# Mutating a minibinder against the hydrogenase maturation factor HypA

Target, HypA from an Omnitrophica bacterium: MHEIGLVDDIISKIRSELISLNGSGVKAVNICIGELEHVTPEHFEFHFRERAKGTKAEKSELKFKKVKARFRCKNCNHEFSISEGSIGCPDCGSKTSDIISGSGVYVESIEIY

Starting minibinder, 70 residues: QPVKRIFFLPYKGGGKEEMLAVLVEKDELTLFRFNEKKGVYEPTSDSNFSEADLASFKAKALALEKELDQ

Predicted structure:
């Protein structure tokens, strides 16, 4: 997954939603960055500004929130964090799990002028 | 009514898999779901969501709004 692709998805979403809304522009964008993503707010913002040129989101404030990674053991369904599961499920030792949260970069909300 | 904020609320089973909660200046929330046949978002009054599901989406949006008012 790539920062530019993530940015493009977000810009497209803002454009499609703003077409049907009453407002002069986007004041702020609240963005969640999953703990598992190797994307910094600084790198994301750089690409966002480049892609937002000429759109209603061009001058928006970007606000970032980190989303902690949570996993669920496929063997016993115990939920755990990265630190709790460094060597496998803390309850049963299984090394197979599902990601519950902490993956992806996405928009949680936008604020309109 | 001027729109103040739009929340993107994920759920299972939708084409876009997101519910929109649109907050206006008077603190009223309206929920929208994507209509795949028309290619647009429409109010949930045109959908088969249960009252419990709609209340859950509104509660999530209100909780997020309170965090942002911090």
């Amino acid at each position: 997954m790539h920062e530019i692709g993530l940015v493009d998805d977000i810009i497209s979403k803002i454009r499609s939603e703003l077409i049907s809304l009453n407002g002069s522009g986007v004041k702020a964008v609240n963005i969640c960055i999953g703990e598992l993503e190797h994307v910094t707010p600084e790198h994301f913002e750089f690409h966002f500004r480049e892609r937002a040129k000429g759109t209603k989101a061009e001058k928006s404030e970007l606000k970032f929130k980190k989303v902690k990674a949570r996993f669920r053991c496929k063997n016993c369904n115990h939920e755990f964090s990265i630190s709790e599961g460094s060597i496998g499920c803390p309850d049963c030792g299984s090394k197979t799990s599902d990601i519950i949260s902490g993956s992806g970069v996405y928009v949680e909300s936008i604020e309109i002028y | 009514q001027p729109v103040k904020r739009i929340f993107f609320l994920p759920y299972k089973g939708g084409g876009k898999e997101e519910m929109l909660a649109v907050l206006v200046e008077k603190d009223e929330l309206t929920l929208f779901r994507f209509n795949e046949k028309k290619g647009v978002y429409e109010p949930t009054s045109d959908s088969n969501f249960s009252e419990a599901d709609l209340a859950s989406f509104k509660a999530k949006a209100l909780a997020l709004e309170k965090e942002l008012d911090q």

The site combined a target strand, V107 to I112, with a helix bearing K13, E17 and L21. The binder's first strand paired with the target strand through backbone hydrogen bonds from binder residues 4, 6 and 8. All structures and effects described here were predicted, and none rests on a binding measurement.

Each trial mutated the parent sequence, the best design up to that point. Residues below belong to the binder unless assigned to the target.

## Trial 1: K4R, K26N, D46H

K4 shared a backbone hydrogen bond with target I112, while loop residues K26 and D46 had no steady target contact. The mutations were predicted to be strongly destabilizing for binding. No reliable pose emerged, leaving the loss unexplained.

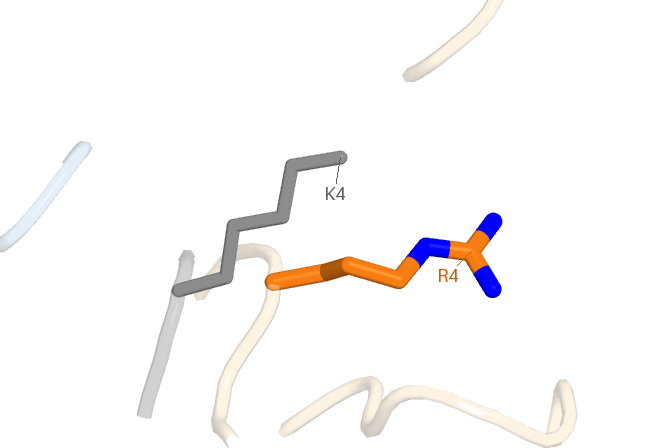
K4R, with the old side chain gray and the new orange; target residues, blue elsewhere, are too distant to appear. Throughout, dashed lines are the polar contacts of just the one model drawn; the description keeps to bonds found in a majority of the models.

## Trial 2: R5F, F8M, Y41N

R5 formed a salt bridge with target E111, F8 lay between the target's helix and strand, and Y41, on strand 4, touched target E17. Swapping in these mutations gave a weaker predicted binder. The pose shifted and N41 gained hydrogen bonds, but F5 lacked the bridge and M8 lost target K13 and S109, which may have outweighed that gain.

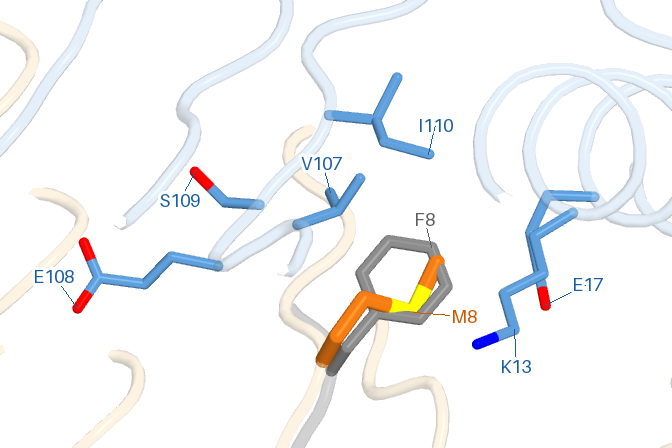
F8M among target K13, E17 and V107 to I110.

## Trial 3: R5E, I6T, L64H

R5 paired with target E111, I6 rested against target L21 and I110, and helix residue L64 met target E108. As a result of the mutations, much predicted affinity was lost. The binder could not be placed confidently; small, polar threonine may have suited the hydrophobic neighbors of position 6 poorly.

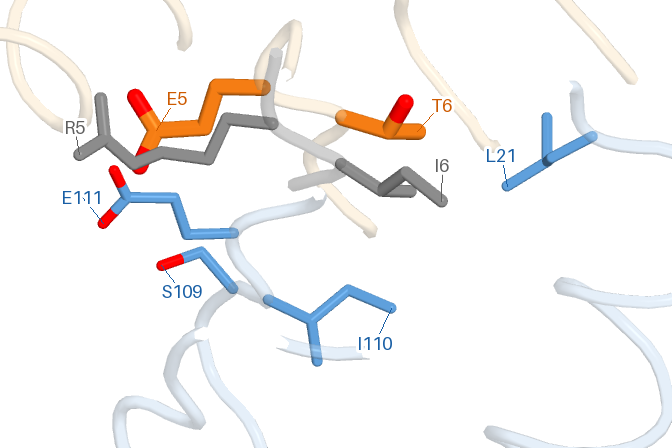
I6T and R5E laid onto the earlier pose, beside target L21, I110 and E111.

## Trial 4: R5G, L20G, Y41L

R5 bridged to target E111, while L20, on strand 2, and Y41 touched target E17. The computed verdict was a large destabilization of binding. No dependable pose resulted, perhaps because two flexible glycines loosened the binder's sheet.

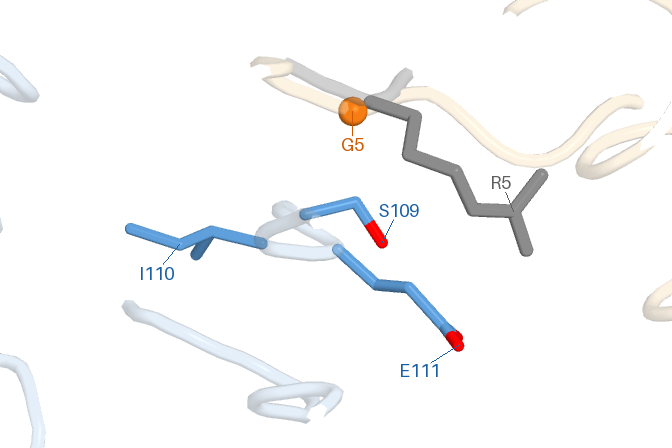
R5G beside target S109, I110 and E111.

## Trial 5: V3M, R5N, I6Q

V3 grazed target I112 and Y113, just before R5 and I6 on the pairing strand. With these replacements, the binder ended up far weaker in prediction. Its placement was uncertain; a polar amide beside target L21 and I110 was a plausible cost.

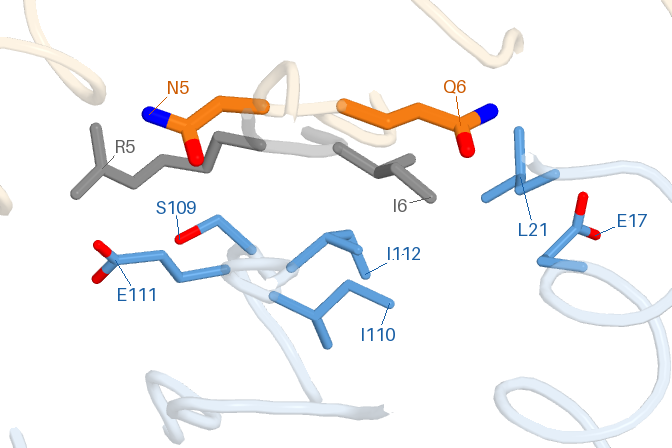
I6Q and R5N laid onto the earlier pose, near target L21, I110 and E111.

## Trial 6: I6W, F8N, L64N

I6 and F8 both contacted target I110, and L64 touched target E108. Modelled affinity fell sharply with these mutations. No clear pose remained; tryptophan may have crowded the interface while the asparagines removed nonpolar surface.

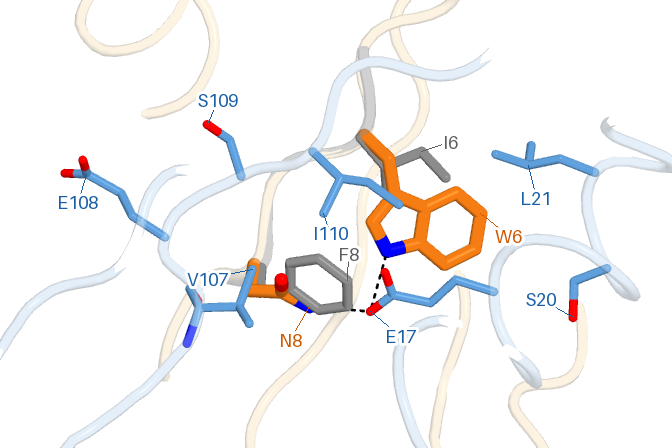
F8N and I6W near target E17, L21 and I110.

## Trial 7: I6M, F8I, E67N

I6 and F8 spanned the target's helix and strand, and helix residue E67 formed a salt bridge with target K65. This variant was predicted to be highly destabilizing for binding. It had no trustworthy pose, so altered packing and lost charge both remained possible causes.

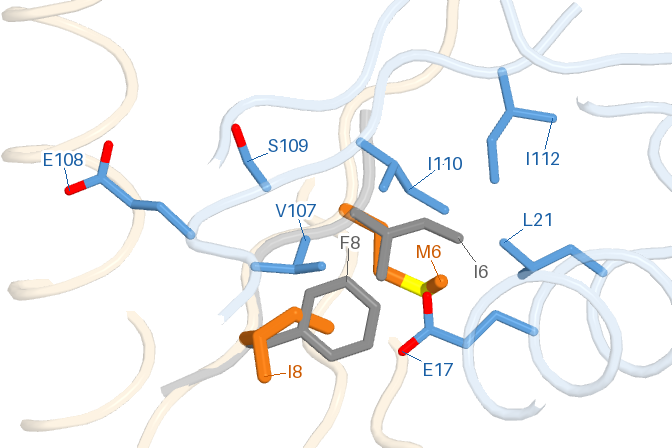
F8I and I6M near target L21, V107 and I110.

## Trial 8: F8W, Y41F, L64G

F8 and Y41 shared target E17, while L64 lay against target E108. Swapping in the three mutations left a much weaker predicted binder. Its position was unresolved; the bulkier ring or a helix-weakening glycine could have contributed.

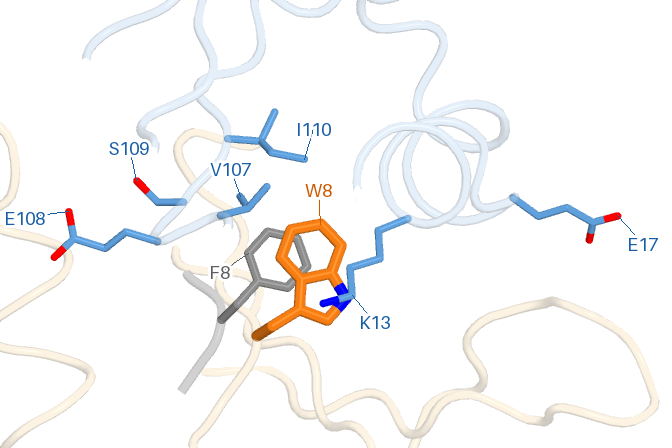
F8W among target K13, E17 and V107 to I110.

## Trial 9: K4R, R5N, N48Q

K4 and R5 engaged target I112 and E111, respectively, whereas loop residue N48 had no steady partner. The mutations cost much of the computed affinity. No convincing pose was found, although asparagine could not have preserved the salt bridge.

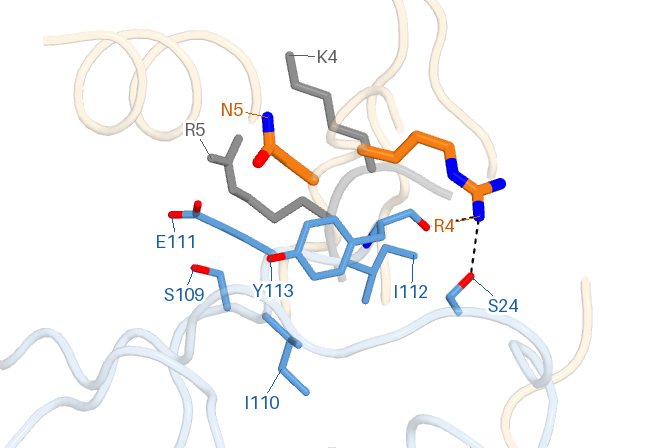
K4R and R5N beside target S24 and S109 to Y113.

## Trial 10: K4V, I6F, F8E

These three positions supplied the backbone bonds to target I112, I110 and E108. The change was predicted to destabilize binding. The pose was uncertain; glutamate near the acidic target E17 and E108 may have been unfavorable.

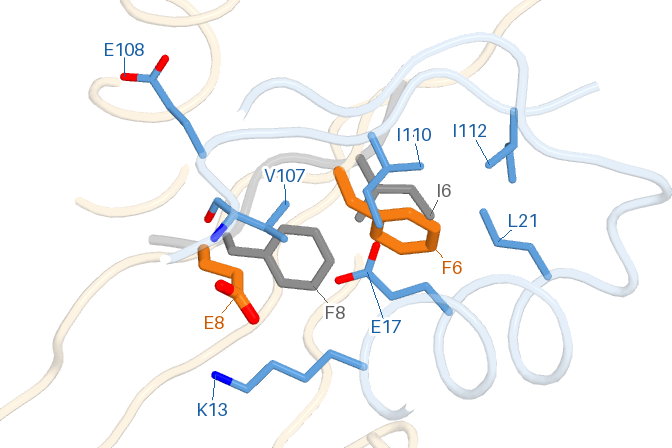
I6F and F8E near target E17, L21, E108 and I110.

## Trial 11: R5E, F8L, Y41R

R5 bridged to target E111, and F8 and Y41 contacted target E17. With the swaps made, the variant was expected to bind much like the parent sequence, which was retained. E5 faced the like charge of target E111 but hydrogen-bonded to target S109, and L8 packed only against target V107. A salt bridge from R41 to target E17 may have offset the losses.

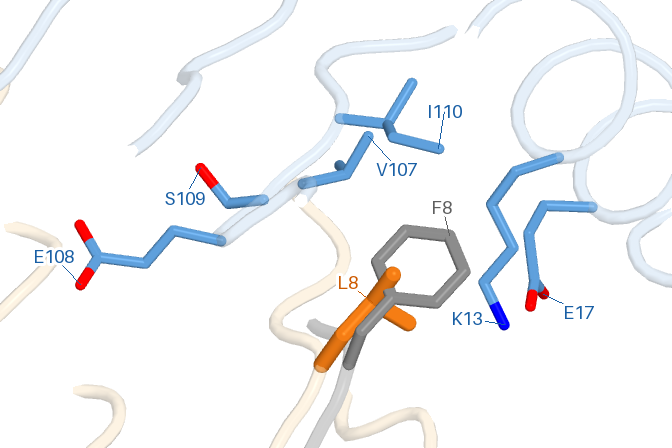
F8L among target K13, E17 and V107 to I110.

## Trial 12: F8K, Y41H, E67V

F8 and Y41 touched the target helix, and E67 paired with target K65. Predicted affinity was essentially neither gained nor lost, and the parent sequence stood. In a shifted pose, target E17 formed a salt bridge with K8 and a hydrogen bond with H41, possibly compensating for the missing phenyl ring and E67 bridge.

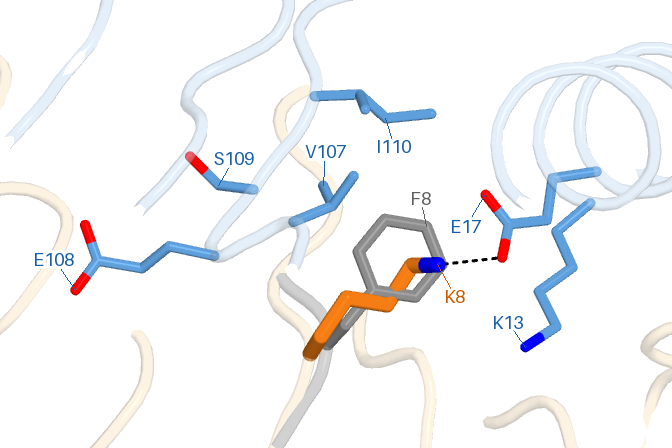
F8K near target E17, V107 and E108.

## Trial 13: R5S, F8A, L68F

R5 and F8 lay along the target strand, and helix residue L68 touched target N30. The modelled effect was destabilizing for binding. No reliable pose emerged; shortening two interface side chains probably removed useful contact.

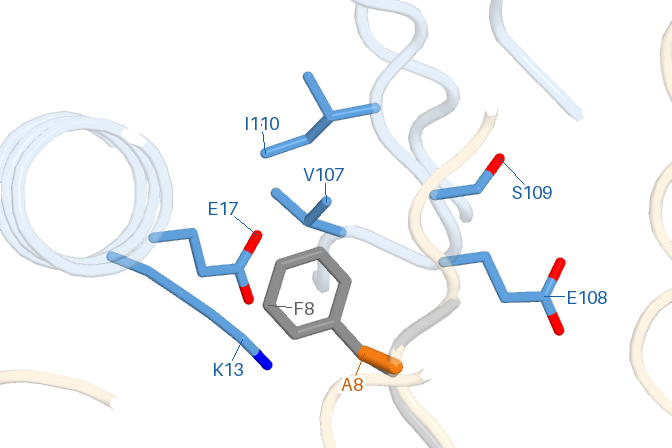
F8A among target K13, E17 and V107 to I110.

## Trial 14: K4R, S45P, E65Q

K4 held target I112 through its backbone; loop residue S45 and helix residue E65 lacked steady target contacts. Swapping in these mutations produced a far stronger predicted binder, which became the parent sequence.

R4 added a hydrogen bond to the backbone of target L21. The pose shifted, bringing V3 against target K27, E111 and Y113, while E18 lost its salt bridge to target K13. K4R had also appeared in two large losses, so it could not take sole credit; proline may have helped by stiffening its loop.

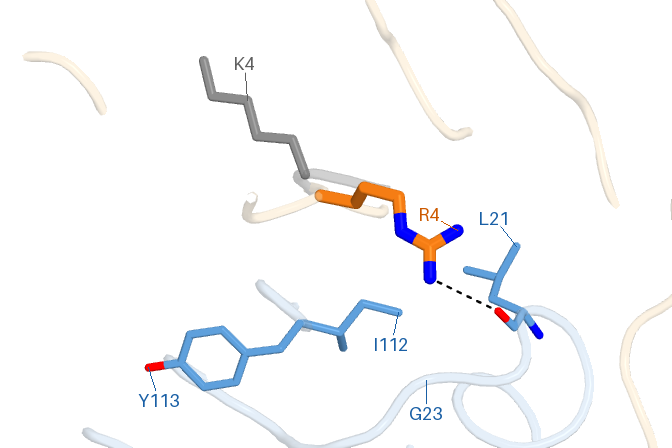
K4R beside target L21, G23, I112 and Y113.

## Trial 15: R5N, I6V, F8I

In the new parent sequence, R5 bridged to target E111, I6 touched target L21, I110 and I112, and F8 spanned helix and strand. As a result of the mutations, predicted affinity dropped steeply. The strand pairing survived, but the bridge vanished and neither V6 nor I8 packed against target I110, suggesting that backbone bonds needed side-chain support.

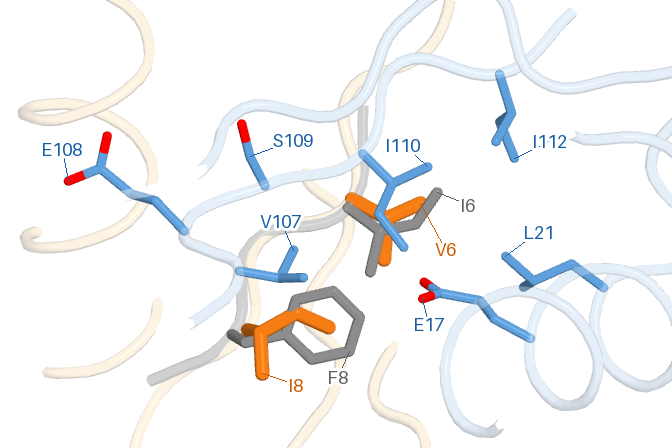
F8I and I6V near target L21, V107, I110 and I112.

## Trial 16: F7T, F34I, Y41E

F7 covered target S109 and F34 grazed target S16, while Y41 touched target E17 and made backbone hydrogen bonds with target S16 and S20. The computed verdict was destabilized binding. All three replacements made only glancing contact, and target E17 may have repelled E41.

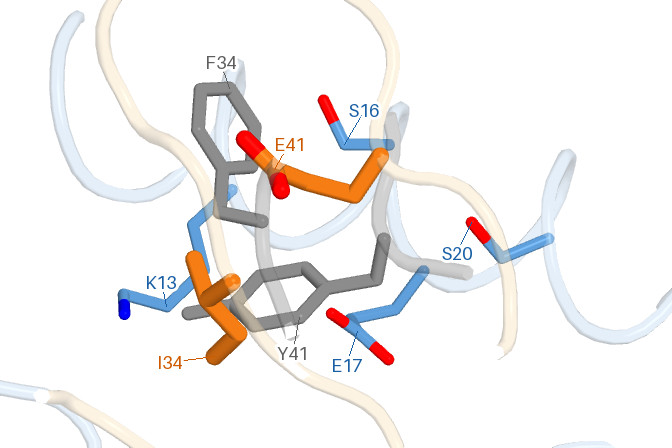
Y41E and F34I near target K13, S16, E17 and S20.

## Trial 17: L20I, K26N, F32Y

L20 and K26 had no steady target contact at this stage, while F32, on strand 3, rested against target L21. With these swaps, the binder ended up weaker in prediction. Y32 lost that contact and V3 lost its packing, although the E18 bridge returned. The added hydroxyl may have suited the nonpolar leucine poorly.

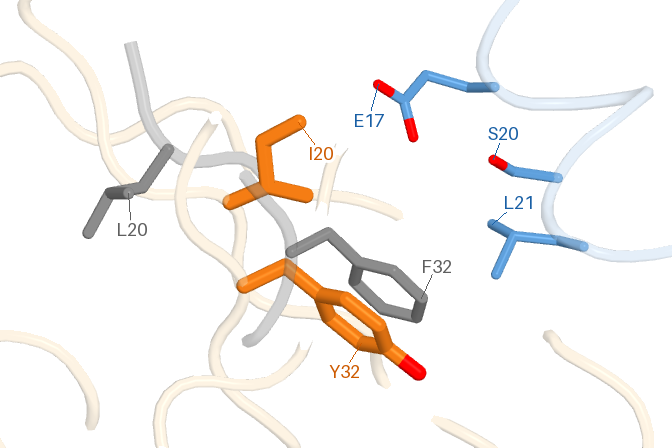
F32Y and L20I near target E17, S20 and L21.

## Trial 18: L20I, L31I, N48D

Neither the strand residues L20 and L31 nor loop residue N48 steadily touched the target. Predicted affinity was gained through these mutations, and all three were carried forward. The replacements also lacked steady contacts, leaving the gain unexplained at the interface; isoleucine's preference for strands may have steadied the sheet.

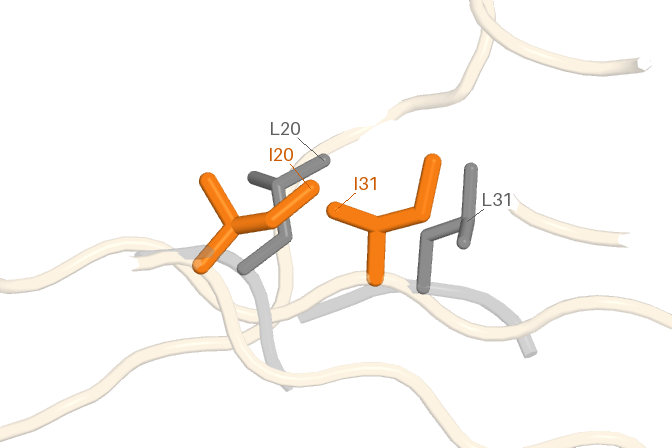
L20I and L31I, with no target residue near enough to draw.

## Trial 19: Q1M, P2I, F8W

Q1 touched target Y113, P2 grazed it, and F8 contacted target K13, V107 and I110. The variant was predicted to be destabilizing for binding. M1 and I2 kept similar contacts and W8 additionally reached target E17 and S109, so the contacts did not explain the loss.

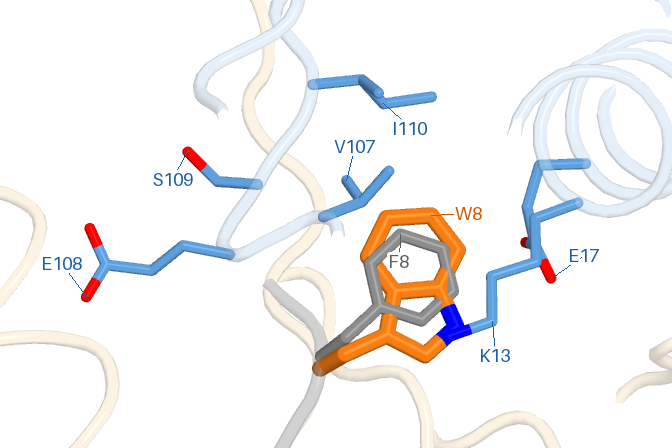
F8W among target K13, E17 and V107 to I110.

## The final design

The best design, from trial 18, carried K4R, L20I, L31I, S45P, N48D and E65Q. It was predicted to bind far better than the starting design, through a confidently modelled interface.

Final sequence: QPVRRIFFLPYKGGGKEEMIAVLVEKDELTIFRFNEKKGVYEPTPDSDFSEADLASFKAKALALQKELDQ

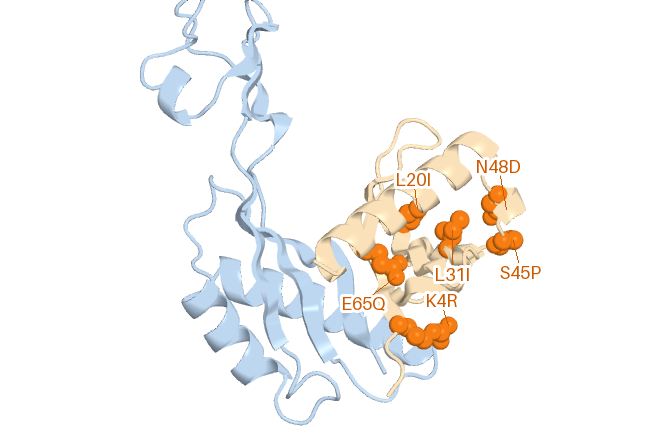
The final complex, with the target pale blue, the binder pale orange and the mutated side chains as orange spheres.

## What the predictions favor against HypA

The predictions favored a strand whose backbone at positions 4, 6 and 8 paired with target I112, I110 and E108. Isoleucine suited position 6, against target L21, I110 and I112; every variant replacing it fared worse, although always with other mutations present. Phenylalanine at 8 and arginine at 5, opposite target E111, were retained but not indispensable: they were replaced without predicted loss only when arginine or histidine at 41 engaged target E17.

Around this core, the best design placed V3 against target Y113, F7 against target S109, F32 and Y41 along the target helix, L64 against target E108, and acidic E67 opposite target K65. The predictions argued against combinations with polar or aromatic residues at 6, tryptophan at 8, glutamate at 41, or glycine in strands and helices. Both gains left positions 5 to 8 intact and mainly changed residues without steady target contact.